# Substitutions in a minibinder against a Streptomyces DUF2283 protein

The surface covered by this binder ran from a sheet bearing aromatic and aliphatic side chains, across a long loop with exposed backbone, to a helical region mixing nonpolar and charged residues. It belonged to a DUF2283 domain-containing protein from Streptomyces, and the sequence used may represent a single domain.

Target sequence: MATWFRTYYEDEDLWLYFEADDEGWAVRQVEVRGRDSRPVTAASLEEVLHLRDHADLAAMGRYERQYGVLAEGPMDGWQDQPQAAEISAEEFERLWAEARQALGNSA

Starting binder sequence: NNDEEIGELVYLIAGKVEFVAKIVEAYERGVELSEEEKEEIEAALEKYYKRAKMFAKLIRGFGLEKFAEAYEMLMRIIEEIAEKFKRLQ

Here is the predicted structure of the unmutated complex.
């Protein structure tokens, strides 16, 4: 069963939102700048793996410029972060849809 | 040797850093790069360094020491590539 949660990365003023699978790995990620709520990242593992397997590195570079760099690694300890909170699947979907629209239009 | 270290990290971002390292190695051996290509290399190294730093801090905050150490190793590798690239110019 998937888990949806958020944390805050103070160094760059980024709210981080994750959809993690039942093994704790991030399958989708949204990042939003705290100051102006501007999306910075909206990347998915499925898209990244597809590009790795079927496209050249230039295509991956274009993806990353548009949608950001996906975090890698298990998220098992996310609850221990001082600002971490679980969010609903519905809230994550809204954040994802808004970020994908904004980042897709600004290519 | 950089290829072997990057391969041991097993992260997707490590593969991308390895690709940049191979381009810098080719440049060292005399393959020419346009000014645009040089700018893209510098931008990529800065991007991956910042991401590795953020991921290392995040993962360490999760208590996942070995994964954080892998990202920190990647940061050092990126620094070495960037220093080599700077010396070649």
């Amino acid at each position: 069963m998937a888990t949806w949660f958020r944390t805050y990365y103070e160094d760059e003023d980024l709210w981080l939102y994750f959809e993690a699978d039942d093994e704790g790995w991030a399958v989708r990620q949204v990042e939003v700048r705290g100051r102006d709520s501007r999306p910075v990242t909206a990347a998915s593992l499925e898209e990244v793996l597809h590009l790795r397997d079927h496209a050249d590195l230039a295509a991956m570079g274009r993806y990353e410029r548009q949608y950001g760099v996906l975090a890698e690694g298990p998220m098992d300890g996310w609850q221990d972060q001082p600002q971490a909170a679980e969010i609903s699947a519905e809230e994550f979907e809204r954040l994802w849809a808004e970020a994908r629209q904004a980042l897709g239009n600004s290519a | 040797n950089n290829d072997e270290e990057i391969g041991e990290l097993v992260y997707l971002i490590a593969g991308k850093v390895e690709f940049v390292a191979k381009i810098v190695e080719a440049y060292e051996r005399g393959v020419e790069l346009s000014e645009e290509e040089k700018e893209e290399i510098e931008a990529a190294l800065e991007k991956y360094y910042k991401r590795a730093k953020m991921f290392a801090k995040l993962i360490r905050g999760f208590g996942l020491e070995k994964f954080a150490e892998a990202y920190e190793m990647l940061m050092r590798i990126i620094e070495e590539i960037a220093e080599k690239f700077k010396r070649l110019q």

The binder was a helical protein of 89 residues. Its second helix lay against the target's helical region and loop residue Glu72, its third reached across to the sheet, and its fourth met the loop around target Pro74. All structures and effects on binding described here were computed, and none was measured. Each variant made one substitution in the best design so far.

Variant 1. Phe62Tyr added a hydroxyl to a ring in the binder's third helix that rested against target Met75, Gly77, Trp78 and Gln81. The predicted interface was about as good as that of the starting design, so phenylalanine stayed. The tyrosine held no steady contact, while binder Tyr11, Ile59 and Leu64 picked up target Arg52, Met75 and Asp76, respectively. These gains may have offset the loss.

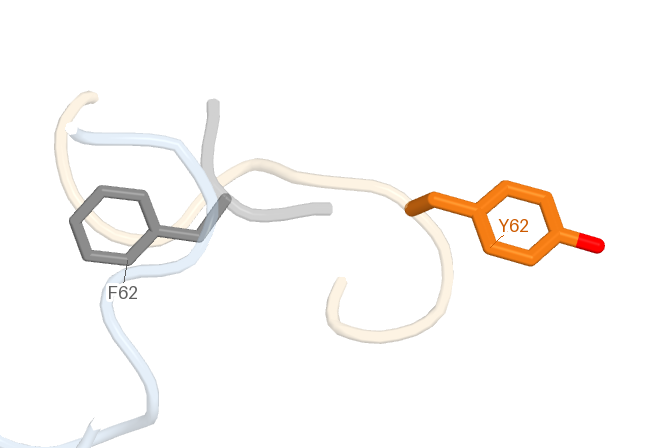
Phe62Tyr with the old binder laid onto the new pose, the old side chain gray and the new one orange; target residues, blue in close-ups, are too distant to be drawn here. Each close-up shows one of several predicted models, with close polar atoms joined by dashes; the text counts only contacts that most of the models share.

Variant 2. Phe19Arg replaced a second-helix ring that touched target Leu57. Predicted binding after this substitution was much stronger, and Arg19 was carried forward. Arginine still lay against Leu57, and new contacts elsewhere included binder Val10 with target Glu72 and binder Tyr11 with target Trp25. Arginine offers a nonpolar stem with a charged tip, which plausibly suited a site where target Leu57 adjoins the acidic Asp56.

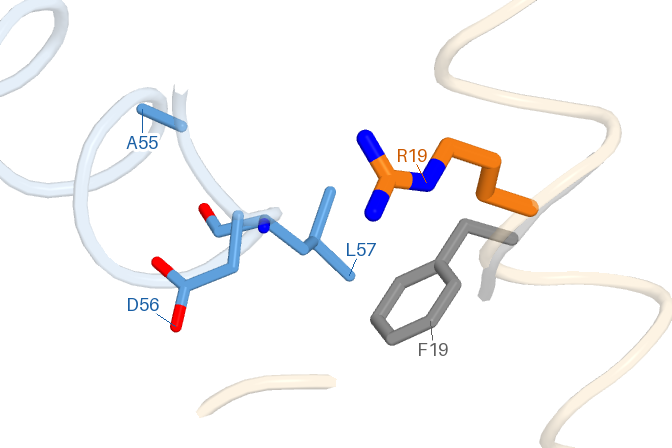
Phe19Arg beside target Ala55, Asp56 and Leu57.

Variant 3. Leu12Phe enlarged a second-helix residue that sat against target Arg52 and Glu72 and hydrogen-bonded to the latter through its backbone. With this change, recognition of the target was expected to deteriorate, and leucine was kept. The ring retained those contacts and added target Val48 and Leu49, but binder Tyr11, Arg51 and Met54 each lost an interaction. The extra bulk may have nudged the rest of the binder out of place.

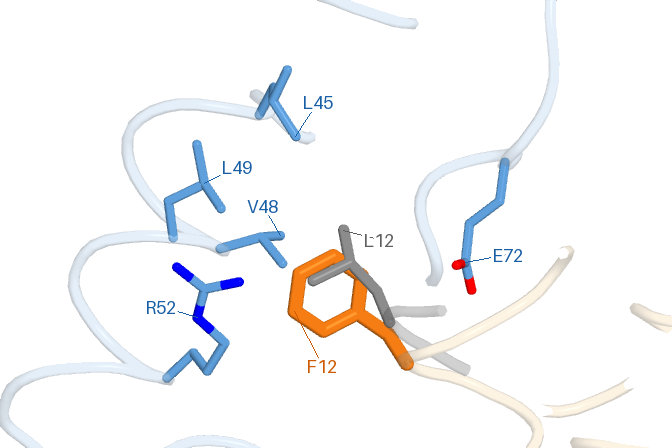
Leu12Phe among target Val48, Leu49, Arg52 and Glu72.

Variant 4. Lys16Tyr exchanged a second-helix lysine that touched target Met60 and formed a salt bridge with Glu64. The modelled interface was far worse than that of the best design so far. The binder could not be placed reliably, leaving the tyrosine's contacts unknown. Losing the charge pair and accommodating a rigid ring were both plausible costs.

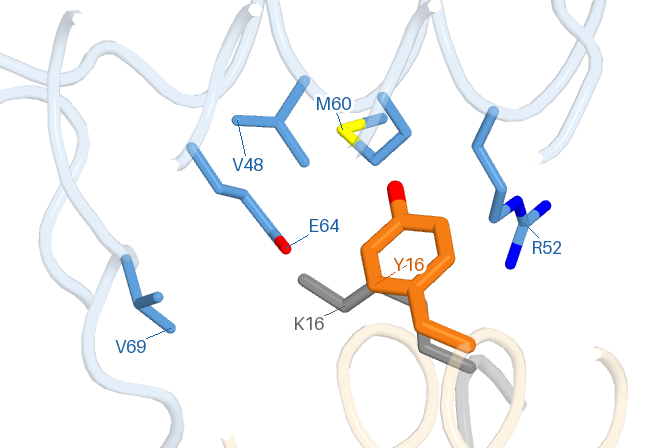
Lys16Tyr with target Arg52, Met60, Glu64 and Val69.

Variant 5. Leu12Asn put a polar amide in place of the leucine lying against target Arg52 and Glu72. Binding was predicted to be much weaker. Asparagine kept the backbone hydrogen bond and added another bond to Glu72, but no longer touched Arg52. A polar group must shed water to enter an interface, and the new bond probably failed to repay that cost and the lost nonpolar contact.

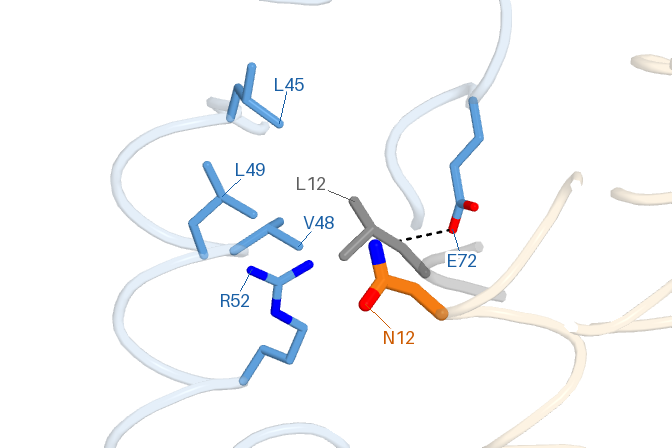
Leu12Asn near target Val48, Arg52 and Glu72.

Variant 6. Arg51Thr shortened a third-helix residue that formed a salt bridge with target Glu31, lay against Val69 and hydrogen-bonded to its backbone. Recognition was predicted to suffer. Threonine kept only the packing against Val69, and binder Lys47 also lost its salt bridge to target Glu64. The position appeared to need both reach and positive charge.

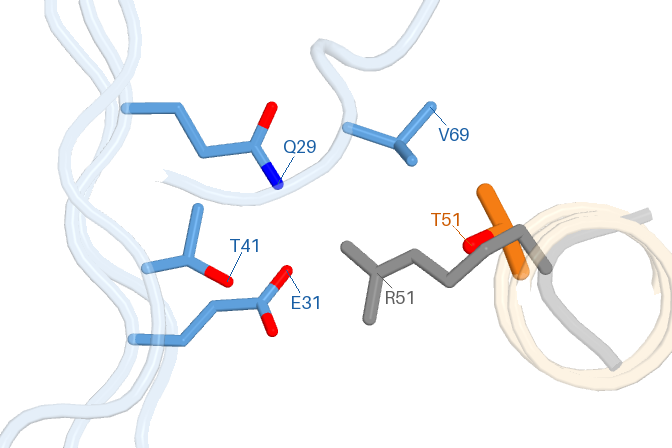
Arg51Thr facing target Gln29, Glu31, Thr41 and Val69.

Variant 7. Phe62Tyr was tried again, now alongside binder Arg19, at the ring touching target Met75, Gly77, Trp78 and Gln81. The computed interface was worse than that of the best design so far. Tyrosine kept all of those neighbours, so the contacts did not explain the decline. A substitution that is neutral in one design need not be neutral in a close relative.

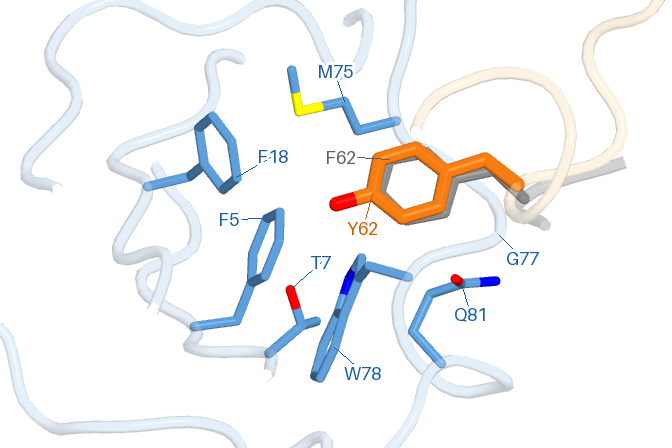
Phe62Tyr among target Phe18, Met75, Gly77, Trp78 and Gln81.

Variant 8. Gly61Leu added a side chain where the binder's third helix only grazed target Gln81. Predicted binding was weaker. Leucine engaged Gln81 no more closely, and although binder Leu58 gained target Leu16, binder Tyr11, Met54 and Ile59 each lost a contact. The added bulk seemed to disturb the fit without finding a surface of its own.

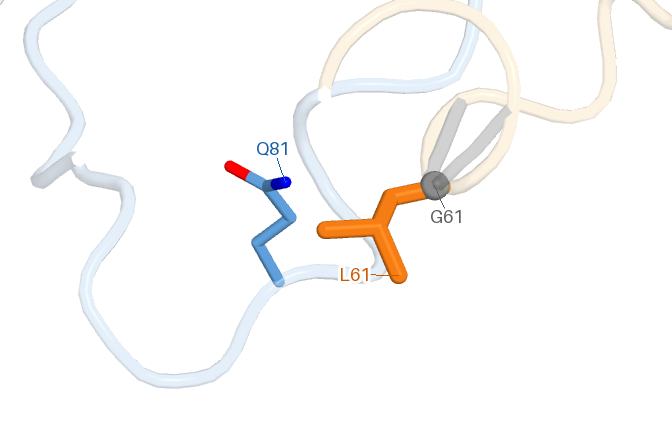
Gly61Leu next to target Gln81.

Variant 9. Tyr71Arg replaced a fourth-helix tyrosine that hydrogen-bonded to the backbone of target Glu72. With arginine there, recognition was expected to deteriorate sharply. No dependable arrangement of the complex emerged. Arginine can also donate hydrogen bonds, but its flexible chain may have been a poor substitute for a ring holding a hydroxyl in position.

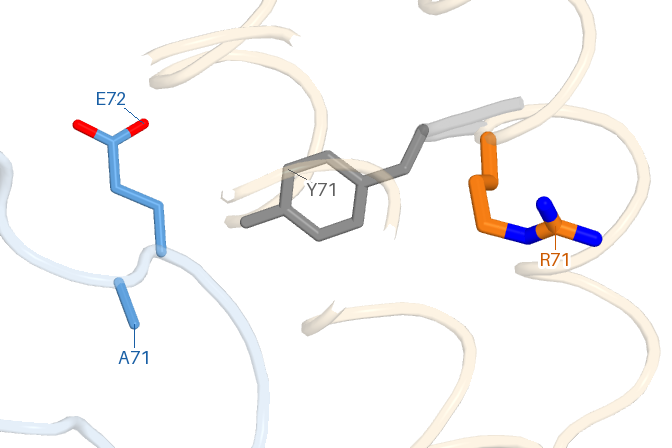
Tyr71Arg with target Ala71 and Glu72.

Variant 10. Leu12Arg brought a positive charge to the site between target Arg52 and Glu72. The predicted interface fell below that of the best design so far. The new arginine only brushed target Trp25 and Glu72, and the backbone hydrogen bonds from binder positions 11 and 12 to Glu72 disappeared. Repulsion from target Arg52 may have contributed, and new salt bridges from binder Lys16 and Glu40 apparently did not compensate.

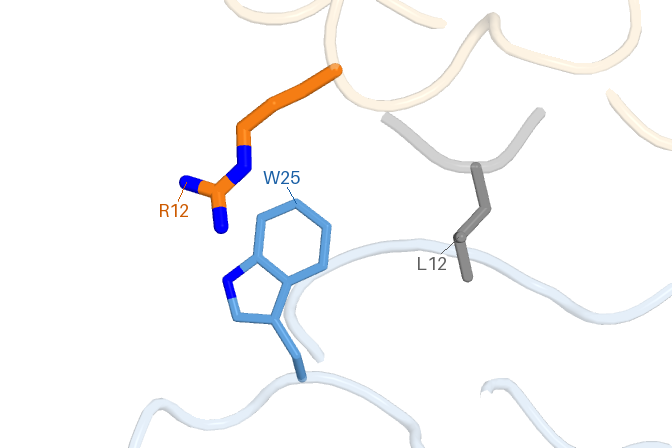
Leu12Arg near target Trp25, with the old binder laid onto the new pose.

Variant 11. Arg51Lys changed the basic side chain that engaged target Glu31 and Val69. Computed binding was about the same, and arginine remained in the design. Lysine reproduced both the salt bridge and the hydrogen bond to the Val69 backbone, and also touched target Ala71. Set beside the threonine result, this suggested that either long, positive side chain could serve.

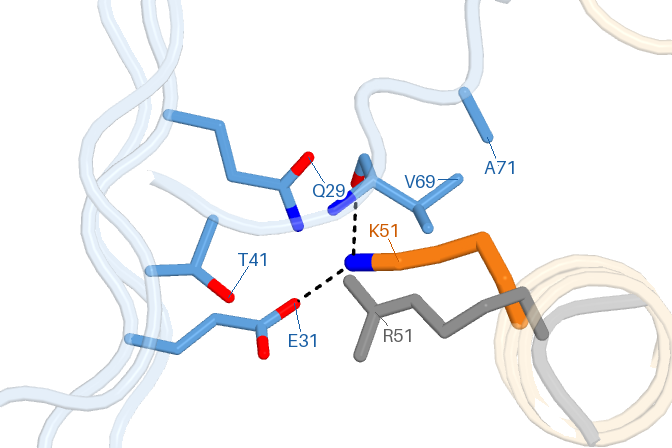
Arg51Lys facing target Glu31, Val69 and Ala71.

Variant 12. Lys57Ser trimmed a third-helix lysine that lay along target Tyr9 and formed a salt bridge with Asp11. Recognition of the target was predicted to decline. Serine still touched Tyr9 but no longer engaged Asp11, and binder Met54 lost target Leu14. The missing charge pair was the simplest explanation.

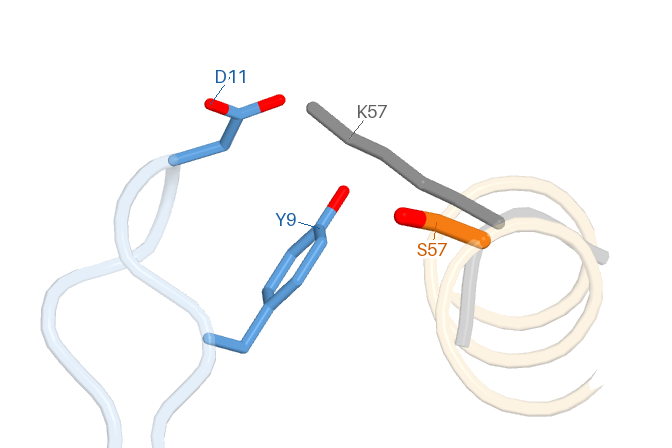
Lys57Ser beside target Tyr9 and Asp11.

Variant 13. Leu12Glu placed a negative charge where leucine met target Arg52 and Glu72. The modelled interface was far poorer than that of the best design so far. Glutamate formed a salt bridge with Arg52, but it also sat against the like-charged Glu72, and several packing contacts elsewhere vanished. Taken together, the phenylalanine, asparagine, arginine and glutamate results implied that this site preferred a medium-sized nonpolar residue despite its charged neighbours.

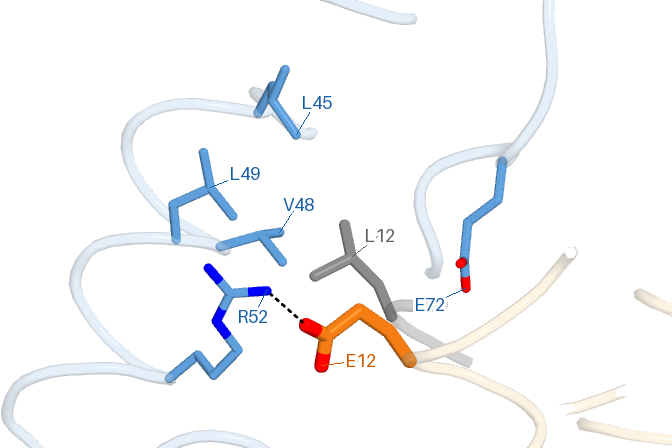
Leu12Glu among target Val48, Leu49, Arg52 and Glu72.

Variant 14. Phe67Tyr added a hydroxyl to the fourth-helix ring resting on target Trp25, Gly73 and Pro74. Predicted binding was stronger, and Tyr67 joined Arg19 in the best design so far. The ring kept the same partners, so the contacts offered no clear cause. The hydroxyl may simply have suited a partly exposed position while the ring preserved the packing.

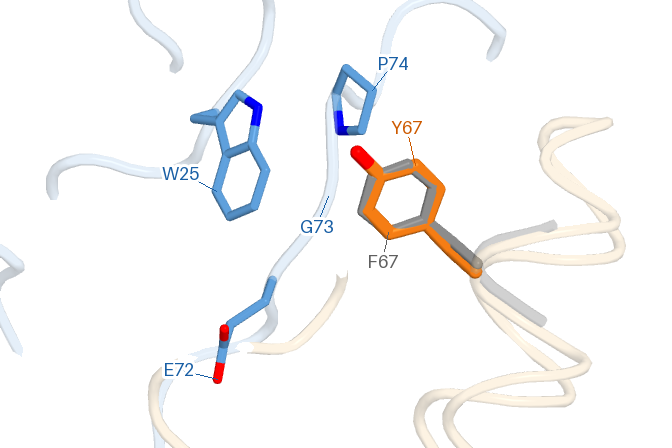
Phe67Tyr against target Trp25, Glu72, Gly73 and Pro74.

Variant 15. Glu40Arg reversed the charge of a third-helix residue that by now formed a salt bridge with target Arg65. After this reversal, recognition was expected to worsen. The new arginine found no lasting partner on the target. It had probably turned an attraction into a repulsion and moved away.

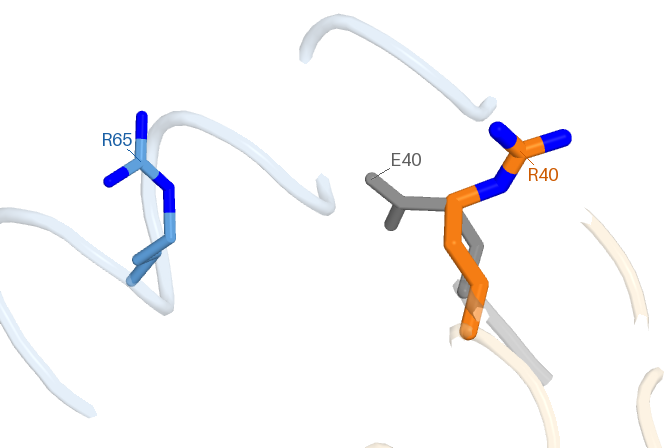
Glu40Arg with target Arg65.

Variant 16. Tyr71Arg was repeated with binder Tyr67 in place, again replacing the side chain bonded to the backbone of target Glu72. The computed interface was far worse than that of the best design so far. Once more the binder's placement was too uncertain to assign contacts. The same result in both backgrounds supported the idea that Tyr71 helped anchor the target's loop.

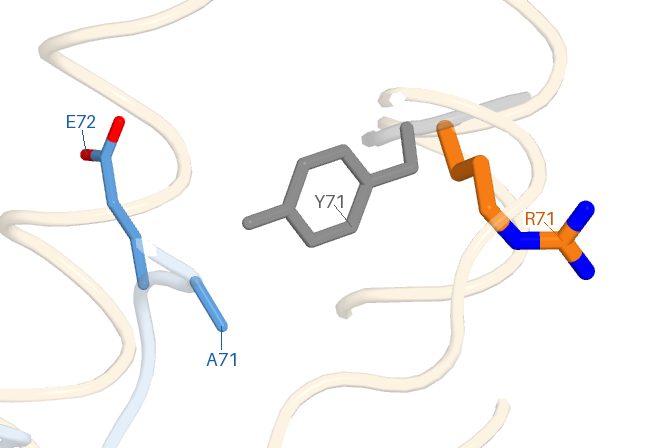
Tyr71Arg near target Ala71 and Glu72, with the variant laid onto the earlier design's pose.

Variant 17. Met54Lys put a charge on a third-helix residue that covered Tyr9, Leu14 and Leu16 of the target's sheet. Binding was predicted to be much weaker. Lysine kept Tyr9 and formed salt bridges with target Glu12 and Glu31, but left both leucines. Covering that hydrophobic patch was apparently worth more than the new charge pairs.

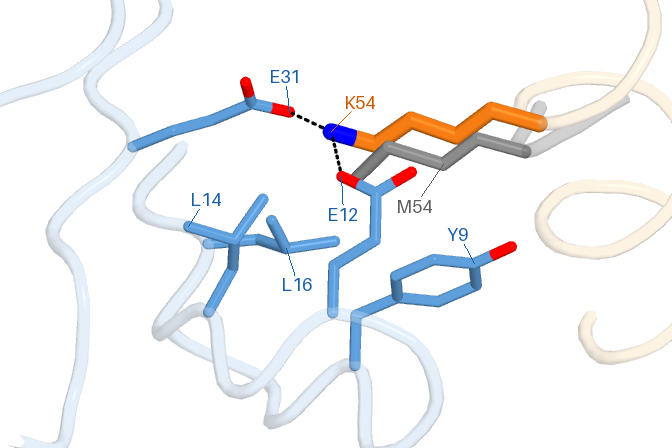
Met54Lys with target Tyr9, Glu12, Leu14, Leu16 and Glu31.

Variant 18. Lys16Arg altered the basic side chain that touched target Met60 and paired with Glu64. With this exchange, modelled recognition deteriorated. Arginine made the same contacts, which left the result unexplained. Considered with the tyrosine variant, it hinted that the site favored lysine's slender shape as well as its charge.

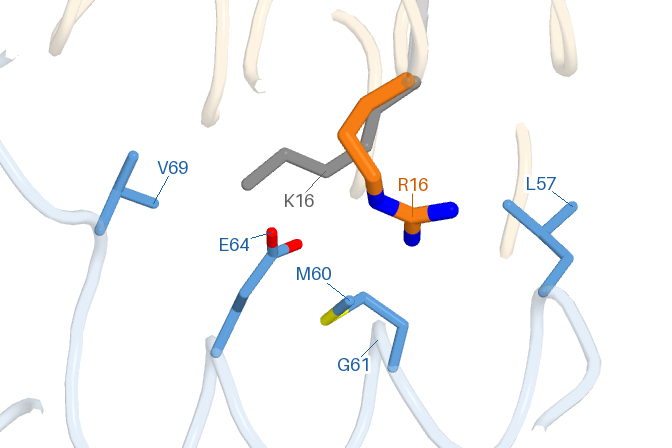
Lys16Arg near target Leu57, Met60, Glu64 and Val69.

Variant 19. Lys47Arg made the same exchange in the third helix, where lysine formed a salt bridge with target Glu64 and touched Val69. The predicted interface was better than that of the best design so far, and Arg47 was kept. Arginine preserved those contacts despite lying close to the like-charged target Arg65. Binder Ile23 now reached target Leu57, and binder Glu40 met target Leu57 and Ala58, so the gain may have come from closer seating against the helical region.

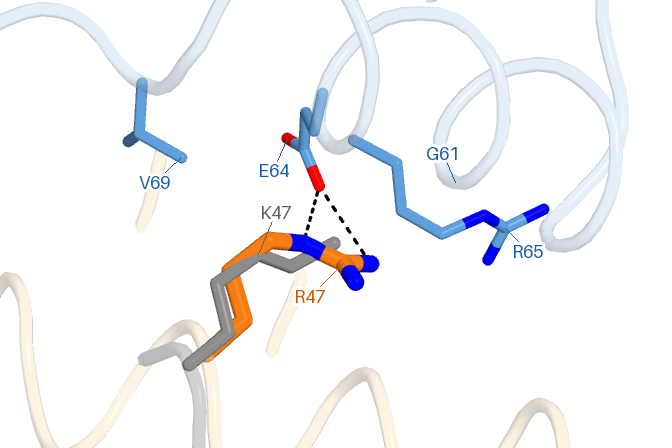
Lys47Arg beside target Gly61, Glu64, Arg65 and Val69.

The best design overall combined Phe19Arg, Phe67Tyr and Lys47Arg, and it was predicted to bind far better than the starting design. In its confidently modelled interface, binder Arg19 lay against target Asp56 and Leu57 and hydrogen-bonded to the backbone of target Ala55.

Final binder sequence: NNDEEIGELVYLIAGKVERVAKIVEAYERGVELSEEEKEEIEAALERYYKRAKMFAKLIRGFGLEKYAEAYEMLMRIIEEIAEKFKRLQ

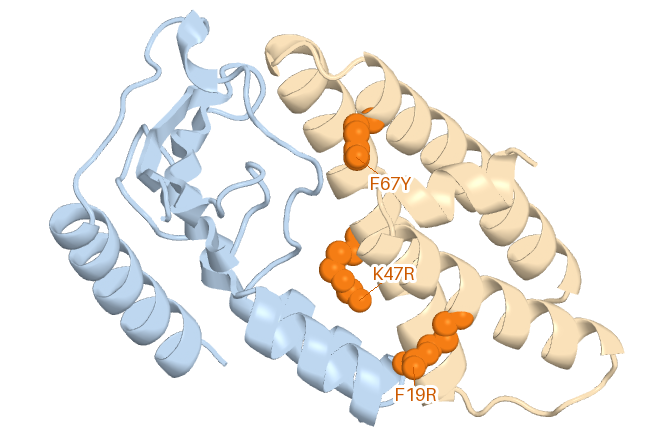
The whole final complex, with the target pale blue, the binder pale orange and the side chains that differ from the start shown as orange spheres.

Against this target, the predictions favored a binder that held the loop around target Glu72, using the backbone of binder residues 11 to 13 and a tyrosine at position 71. Around that anchor they favored well-fitted packing: leucine at binder position 12, methionine at 54 over the sheet, phenylalanine at 62 and tyrosine at 67, with glycine preferred to leucine at 61.

Among the binder's charged positions, they favored arginine at 19, lysine at 16 and arginine at 47, the last two both pairing with target Glu64. They also favored arginine or lysine at 51 for target Glu31, lysine at 57 for target Asp11, and glutamate at 40 for target Arg65. The changes to avoid, by these predictions, were shortening or reversing those charged residues, putting arginine at 71, enlarging position 12, and trading nonpolar packing at 12 or 54 for a polar group, even one that gained a hydrogen bond or salt bridge.